The target was a DUF2185 domain-containing protein from Comamonadaceae, possibly a single domain of it. The binding site combined a largely hydrophobic stretch of strands with flanking loops and helices carrying polar and charged side chains.

Target sequence: MTWNFLQPRNLAVITTNRVVAGENEVLHVSHDEDDGGWQFLDGAAFAEADALVVGLGRMIDSDPTLAELADLPEGFVAKRRSKSDAWVRERRV

Starting design, an 83-residue helical minibinder: NEEARERARRFLIFLRRFAQELFDLAEQIKDEEQREEAFELVEKVMEKVRLIFRAGNPNDPGAIRRARQIMEELIQYLKELLA

The two are predicted to dock like this:
């Protein structure tokens, strides 16, 4: 797979314990404006206790469909109903 | 409430920045297999650090001291791999 993100594989990113456990799919992605960070979330109710930090490379290796979002601008979110559905992008207000 | 939401956001930024320093050290490991193992170790350690900050308060002095101790041990280990 070609690496399409501007950020390197060792970028620290936020995900959830449920995503890492393979229990839930990544359904919500944000590229945050305030610090340039990325979050890869399952779309369920999210609390800080659920947060895990992993490398960006691990996220993409685990789910290559995330590579489509490499050009998601800062301040945007992408959402999908399932892993087989298209991403819908919107600016985070 | 809004203050709780802002505290949560700052906590996530703190966790990400803390982990980034460790990943940057691990990235310097030349041997690919050792580098991948170090990345996995950093991720596991960060899970433990998150548990130390259970209330999401990065300003808790006891939690900060424990996290620094863990970080120093992991930094020393990673530096030994770089030697």
């Amino acid at each position: 797979m070609t690496w399409n993100f501007l950020q390197p594989r060792n970028l620290a990113v936020i995900t959830t314990n449920r995503v890492v456990a393979g229990e839930n799919e990544v359904l919500h992605v944000s590229h945050d404006e305030d610090d340039g960070g990325w979050q890869f979330l399952d779309g369920a109710a999210f609390a800080e206790a659920d947060a895990l930090v992993v490398g960006l490379g691990r996220m993409i290796d685990s789910d290559p469909t995330l590579a489509e979002l490499a050009d998601l601008p800062e301040g945007f979110v992408a959402k999908r109903r399932s892993k087989s559905d298209a991403w819908v992008r919107e600016r985070r207000v | 409430n809004e203050e709780a939401r802002e505290r949560a956001r700052r906590f996530l930024i703190f966790l990400r920045r803390f982990a980034q320093e460790l990943f940057d050290l691990a990235e310097q490991i030349k041997d690919e297999e050792q580098r991948e193992e170090a990345f996995e170790l950093v991720e596991k350690v960060m899970e433990k650090v998150r548990l130390i900050f259970r209330a999401g308060n990065p300003n808790d002095p006891g939690a900060i001291r424990r996290a620094r101790q863990i970080m120093e041990e992991l930094i020393q280990y990673l530096k030994e791999l770089l030697a």

All structures and outcomes here were predicted by a model, and none was measured. Substitutions are always in the binder, and each mutant was built on the best design so far, called the working design.

## Mutant 1

The substitutions were F39->W, R50->F and K79->R. On helix 2, F39 touched target N10, while R50 hydrogen-bonded to the backbone of target A49 and A51. K79, on helix 3, had no lasting contact.

The model predicted impaired binding. W39 also reached target G55, and F50 lay against target A51, L52 and V53 but could not donate hydrogen bonds. Either crowding or the lost bonds might have hurt.

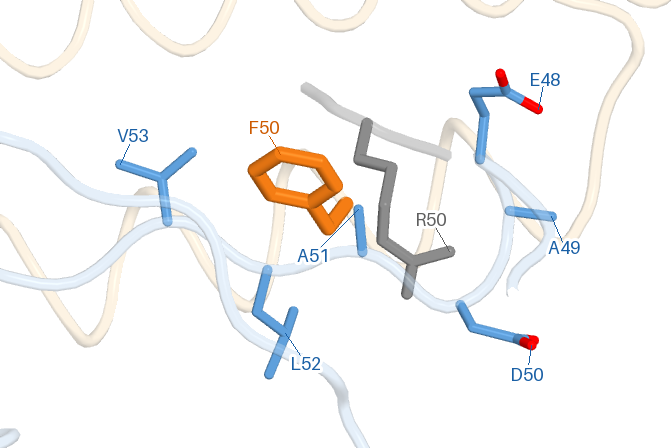
R50->F beside target E48 to V53, with the old side chain gray, the new one orange and target residues blue. In every panel, a dashed line is a polar contact in that particular model; the text counts only contacts that most of the models share.

## Mutant 2

F39->W and R50->F came alone this time, again replacing the contact with target N10 and the backbone hydrogen bonds.

This mutant was also predicted to associate less readily than the working design. W39 met target R9, N10 and G55, and F50 sat as before. The decline evidently did not require K79->R.

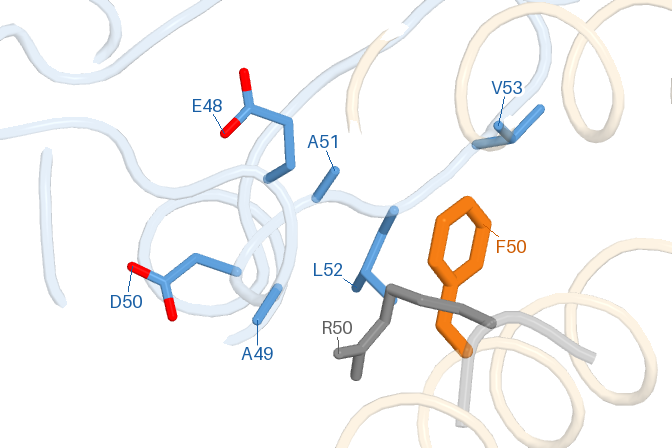
R50->F with target A49, A51, L52 and V53.

## Mutant 3

This mutant combined A8->L, F11->L and F39->Y. A8 and F11, on helix 1, both touched target E48, and F39 touched target N10.

With these included, the binder was expected to track the working design closely. L8 extended to target F46 and A47, while L11 and Y39 kept the old partners. Extra nonpolar contact brought no evident net gain.

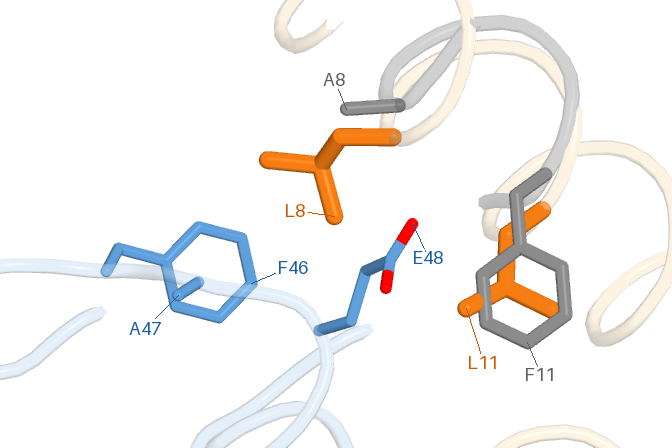
A8->L and F11->L with target F46, A47 and E48.

## Mutant 4

Q20->I and F23->Y altered the middle of helix 1. Q20 hydrogen-bonded to the backbone of target N10 and A12, and F23 rested against target A12, V54 and G55.

The pair was expected to weaken the complex greatly, and the model could not place the binder reliably. Isoleucine cannot make glutamine's side-chain bonds, and tyrosine may have pushed a hydroxyl into a snug nonpolar spot, but both explanations are tentative.

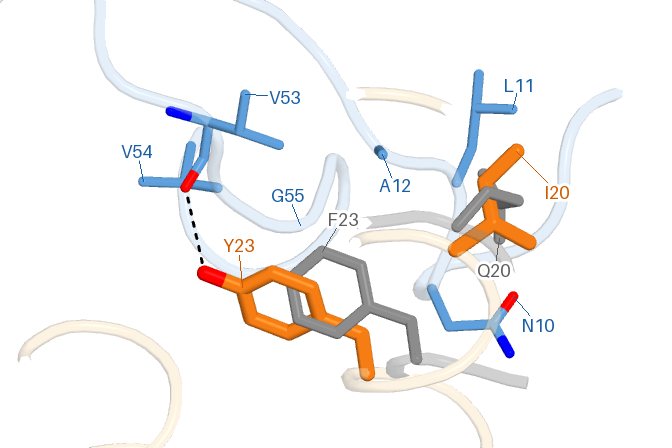
Q20->I and F23->Y with target N10 to A12 and V53 to G55.

## Mutant 5

Next came D24->N, E27->N and R50->F. On helix 1, D24 hydrogen-bonded to target N10 and E27 touched it. R50 bonded to the target backbone.

The modeled complex suggested essentially unchanged binding. Both asparagines preserved the old contacts, and F50 again covered target A51 to V53. Since phenylalanine was tolerated here, W39 became the likelier problem in mutants 1 and 2, although the asparagines could have masked a cost.

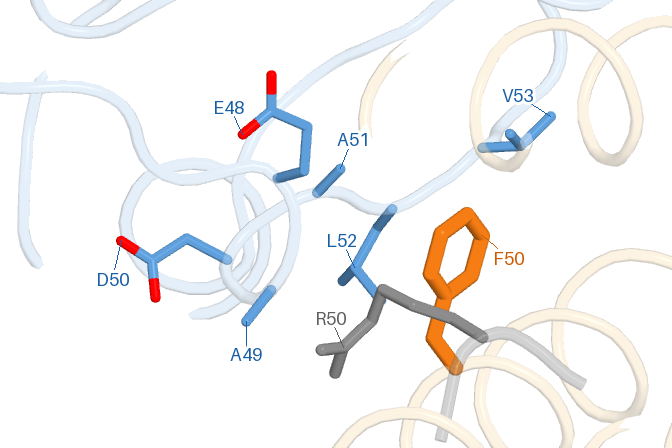
R50->F against target A51, L52 and V53.

## Mutant 6

The substitutions were F23->Q, E27->S and R50->I. F23 covered target A12, V54 and G55, E27 touched target N10, and R50 spanned target A49, A51 and L52.

Predicted binding was severely impaired. Q23 made only a backbone hydrogen bond to target N10, S27 hardly reached that residue, and I50 retained only target L52. Binder Q20 and D24 also lost their bonds to target N10. Removing the ring at 23 plausibly unsettled this whole region.

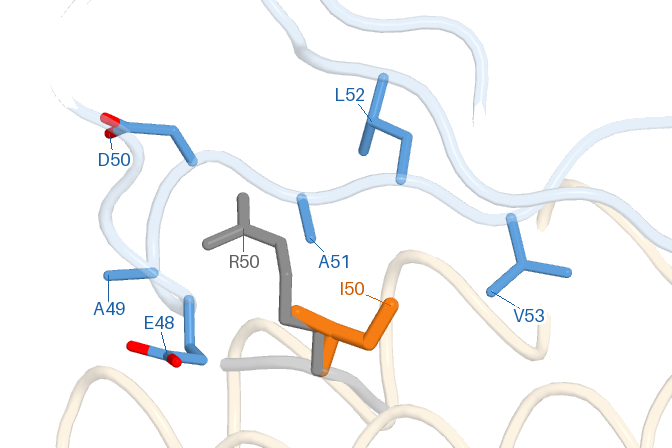
R50->I with target E48 to V53.

## Mutant 7

L15->H was paired with E47->M. L15, on helix 1, grazed target V53, and E47, on helix 2, touched target L52.

The mutant was modeled as associating less readily. M47 kept the old contact, whereas H15 had no stable partner. A polar ring may have been a poor fit beside the hydrophobic strand.

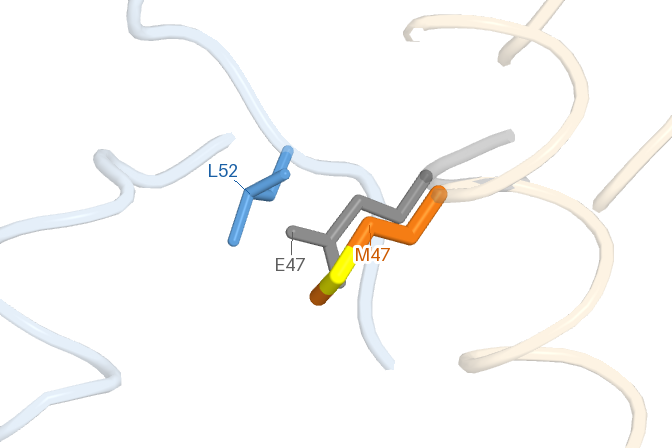
E47->M with target L52.

## Mutant 8

R16->Y and E43->F replaced two charged residues. R16, on helix 1, formed a salt bridge with target D35. E43, on helix 2, formed one with target R58 and hydrogen-bonded to the backbone of target G55.

With both included, the binder was expected to fall far below the working design, and no trustworthy bound arrangement emerged. Losing two charge pairs was a plausible cause, though their shares could not be separated.

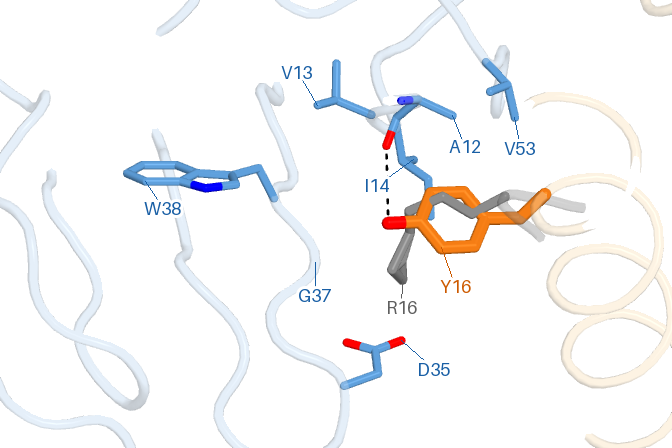
R16->Y with target A12, I14, D35 and G37.

## Mutant 9

This mutant carried E27->Y and E43->W. E27 touched target N10, and E43 engaged target V54, G55 and R58.

The complex was expected to be much weaker. Y27 still touched target N10. W43 lay against target V54 and R58, but the salt bridge and hydrogen bond were gone, and other helix 2 contacts slipped. A bulky ring apparently made a poor replacement for the acid.

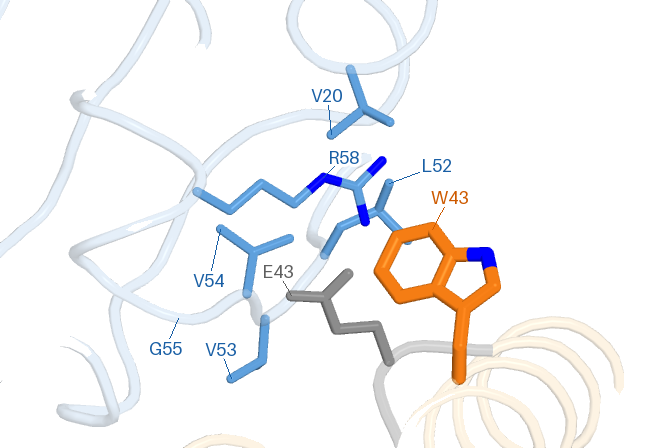
E43->W with target V54, G55 and R58.

## Mutant 10

A8->K and E27->D sat toward opposite ends of helix 1, where A8 touched target E48 and E27 touched target N10.

The modeled complex suggested much tighter binding, and this became the working design. K8 lay along target F46 and E48 and hydrogen-bonded to the backbone of F46, while D27 stayed against target N10. Lysine offers a nonpolar stem and a positive tip, which probably suited this aromatic and acidic patch, but neither substitution was tested alone.

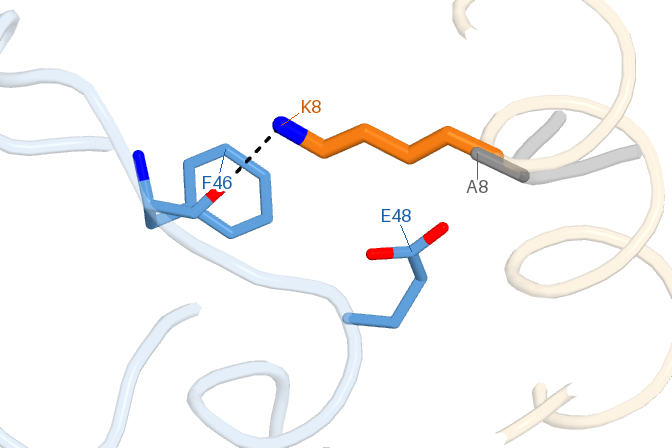
A8->K with target F46 and E48.

## Mutant 11

The substitutions were I13->T, on helix 1, and F53->Q, on helix 2. I13 touched target D35, and F53 only brushed target A49.

The model predicted sharply impaired binding. T13 gained a hydrogen bond to target D35, Q53 had no persistent contact, and binder K8 and D27 lost some contact. The local changes explained little, though F53 may have supported the binder's own fold.

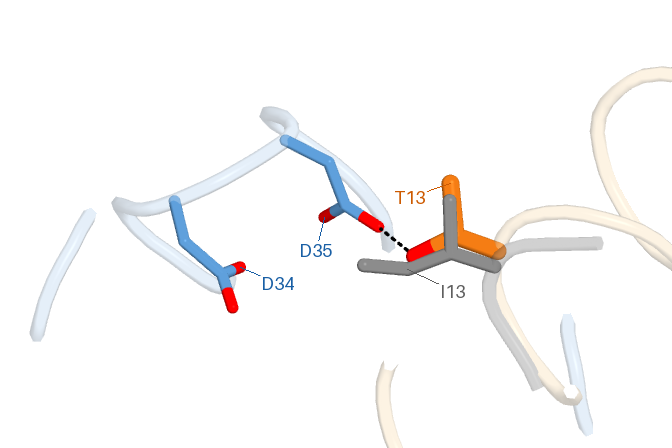
I13->T with target D34 and D35.

## Mutant 12

K8->V, L15->F and D24->N came together. K8 held target F46 and E48, L15 skimmed target A51 and V53, and D24 bonded to target N10.

This mutant was predicted to associate far less readily. V8 touched only target E48, F15 pressed against target L52 and V53, and N24 kept its bond. As D24->N had been tolerated in mutant 5, the lost lysine and the bulkier residue 15 were the main suspects.

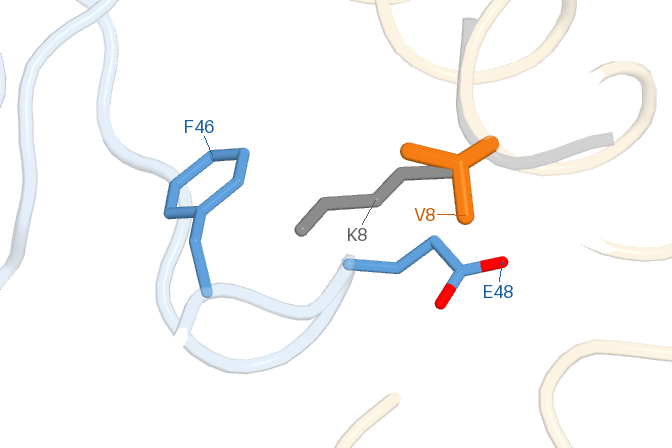
K8->V with target F46 and E48.

## Mutant 13

F39->V, E43->D and R54->K all lay on helix 2. F39 touched target N10, E43 paired with target R58, and R54 touched target A49.

With these included, the binder was expected to outbind the working design, and all three were carried forward. V39 left the interface, D43 kept the salt bridge, and K54 still met target A49. Binder D27 gained a hydrogen bond to target N10, perhaps because the smaller valine left room.

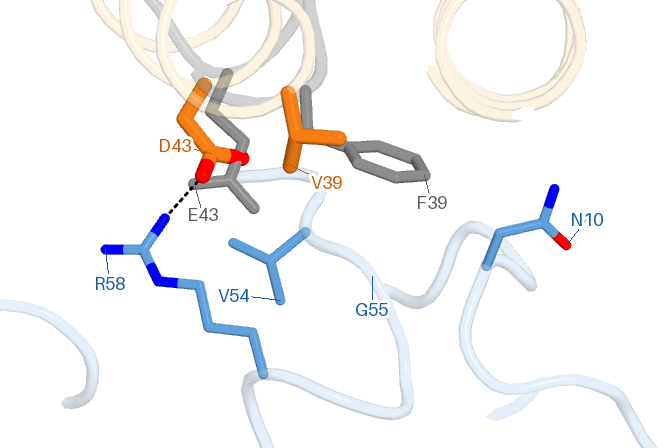
E43->D and F39->V with target N10, V54, G55 and R58.

## Mutant 14

F11->A and L12->I changed neighbors on helix 1 that touched target E48 and I14, respectively.

The pair was expected to weaken the complex. A11 lost its contact, I12 touched both of those target residues, and binder K8 let go of target F46. Leucine had been tolerated at 11, so alanine may have been too small, or the beta-branched isoleucine may have disturbed the helix.

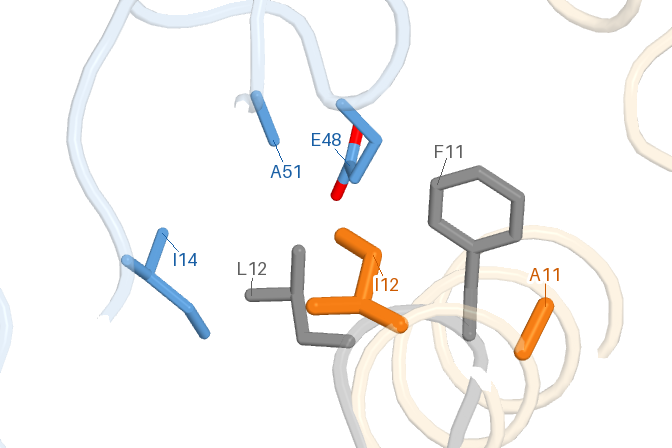
F11->A and L12->I with target I14, E48 and A51.

## Mutant 15

Here the substitutions were K8->Y, R9->K and L15->F. K8 bonded to the backbone of target F46, R9 formed a salt bridge with target D34, and L15 touched target V53.

The modeled complex suggested much looser binding. Y8 found hydrogen bonds to target Q39 and E48, but K9 lost the bridge. F15 stayed on target V53 while binder R16 and M46 lost contact with it, suggesting crowding. As in mutant 12, the effects of removing K8 and adding F15 were entangled.

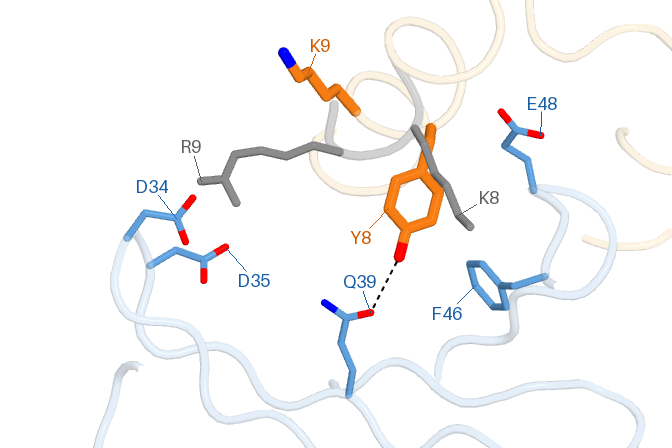
K8->Y and R9->K with target D34, D35, Q39, F46 and E48.

## Mutant 16

R9->S and I13->H faced the target's acidic loop, where R9 paired with target D34 and I13 grazed target D35.

Predicted binding was about the same. S9 made no lasting contact and H13 remained marginal. The bridge to target D34 therefore looked dispensable, which argued against R9->K as the main problem in mutant 15.

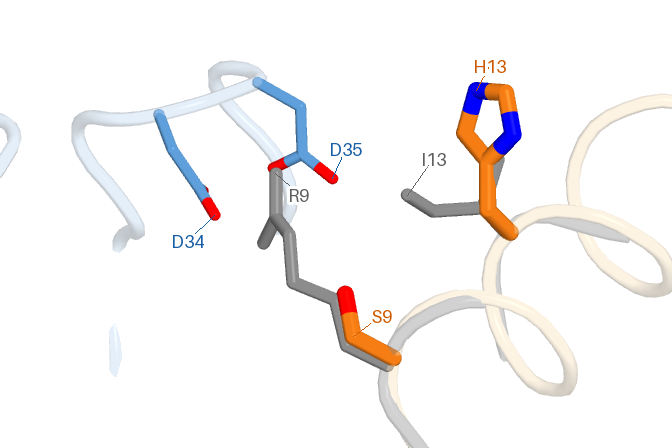
R9->S and I13->H with target D34 and D35.

## Mutant 17

This mutant combined L15->K, R16->M and M46->I. All three old residues touched target V53, M46 from helix 2. R16 also met target A12 and I14 and paired with target D35.

It was modeled as associating far less readily. M16 kept the nonpolar contacts without the salt bridge, while K15 and I46 scarcely reached the target. Both the missing charge pair and the thinner cover over target V53 probably mattered.

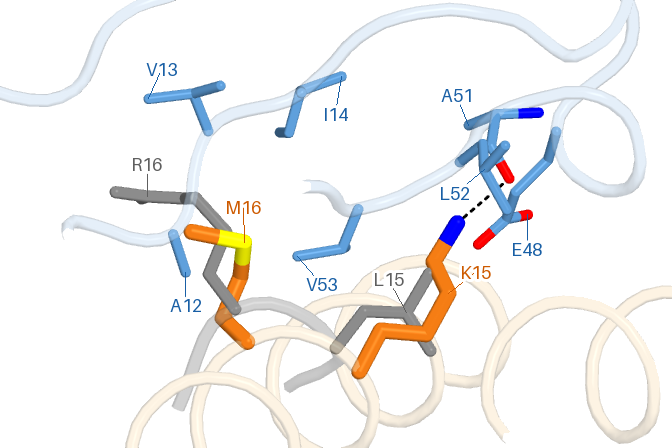
R16->M and L15->K with target A12, I14, A51 and V53.

## Mutant 18

I13->N and E47->F replaced residues that only brushed target D35 and L52, respectively.

With both included, the binder was expected to stay level with the working design. N13 remained peripheral, and F47 settled against target L52 while binder R16 and R50 shed some contacts. Both positions seemed permissive, pointing suspicion toward L15->H in mutant 7 and F53->Q in mutant 11.

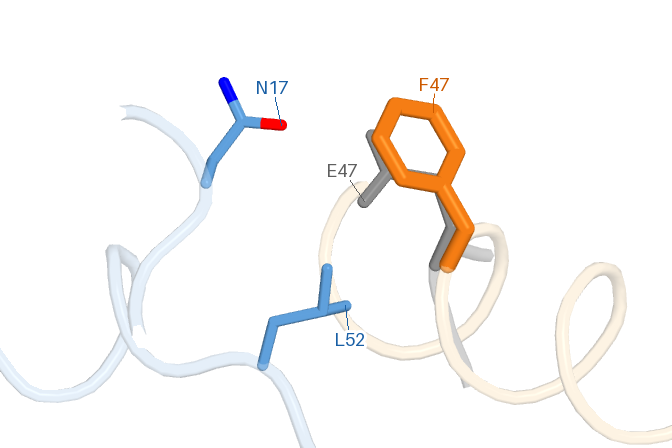
E47->F with target N17 and L52.

## What the predictions favor

The best design overall was mutant 13, carrying A8->K, E27->D, F39->V, E43->D and R54->K. It was predicted to bind far better than the starting design, with a confidently modeled interface.

Final sequence: NEEARERKRRFLIFLRRFAQELFDLADQIKDEEQREEAVELVDKVMEKVRLIFKAGNPNDPGAIRRARQIMEELIQYLKELLA

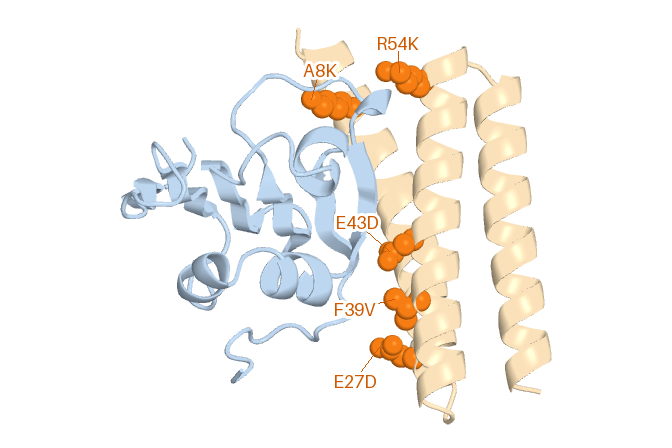
The final complex, with the target pale blue, the binder pale orange and side chains that differ from the start as orange spheres.

Because substitutions came in groups, these preferences are inferences. The predictions favored nonpolar cover over the target's strands, with binder L12 on target I14, binder L15, A19 and M46 on target V53, and binder F23 on target A12, V54 and G55. Every mutant that replaced L15 or F23 fared worse.

Around that center, they favored well-matched polar side chains: lysine at 8 for target F46 and E48, arginine at 16 for target D35, and an acid at 43 for target R58. Target N10 was best served by hydrogen-bonding residues at 20, 24 and 27, with a small residue at 39. Binder R50 bonded to the backbone of target A49, though phenylalanine was tolerated there once, and positions 9, 13 and 47 looked flexible.

The predictions argued against tryptophan at 39, aromatic residues at 16 or 43, alanine at 11 and glutamine at 53. Above all, they disfavored giving up the polar partners of binder residues 8, 16, 20 and 43 in exchange for nonpolar contact.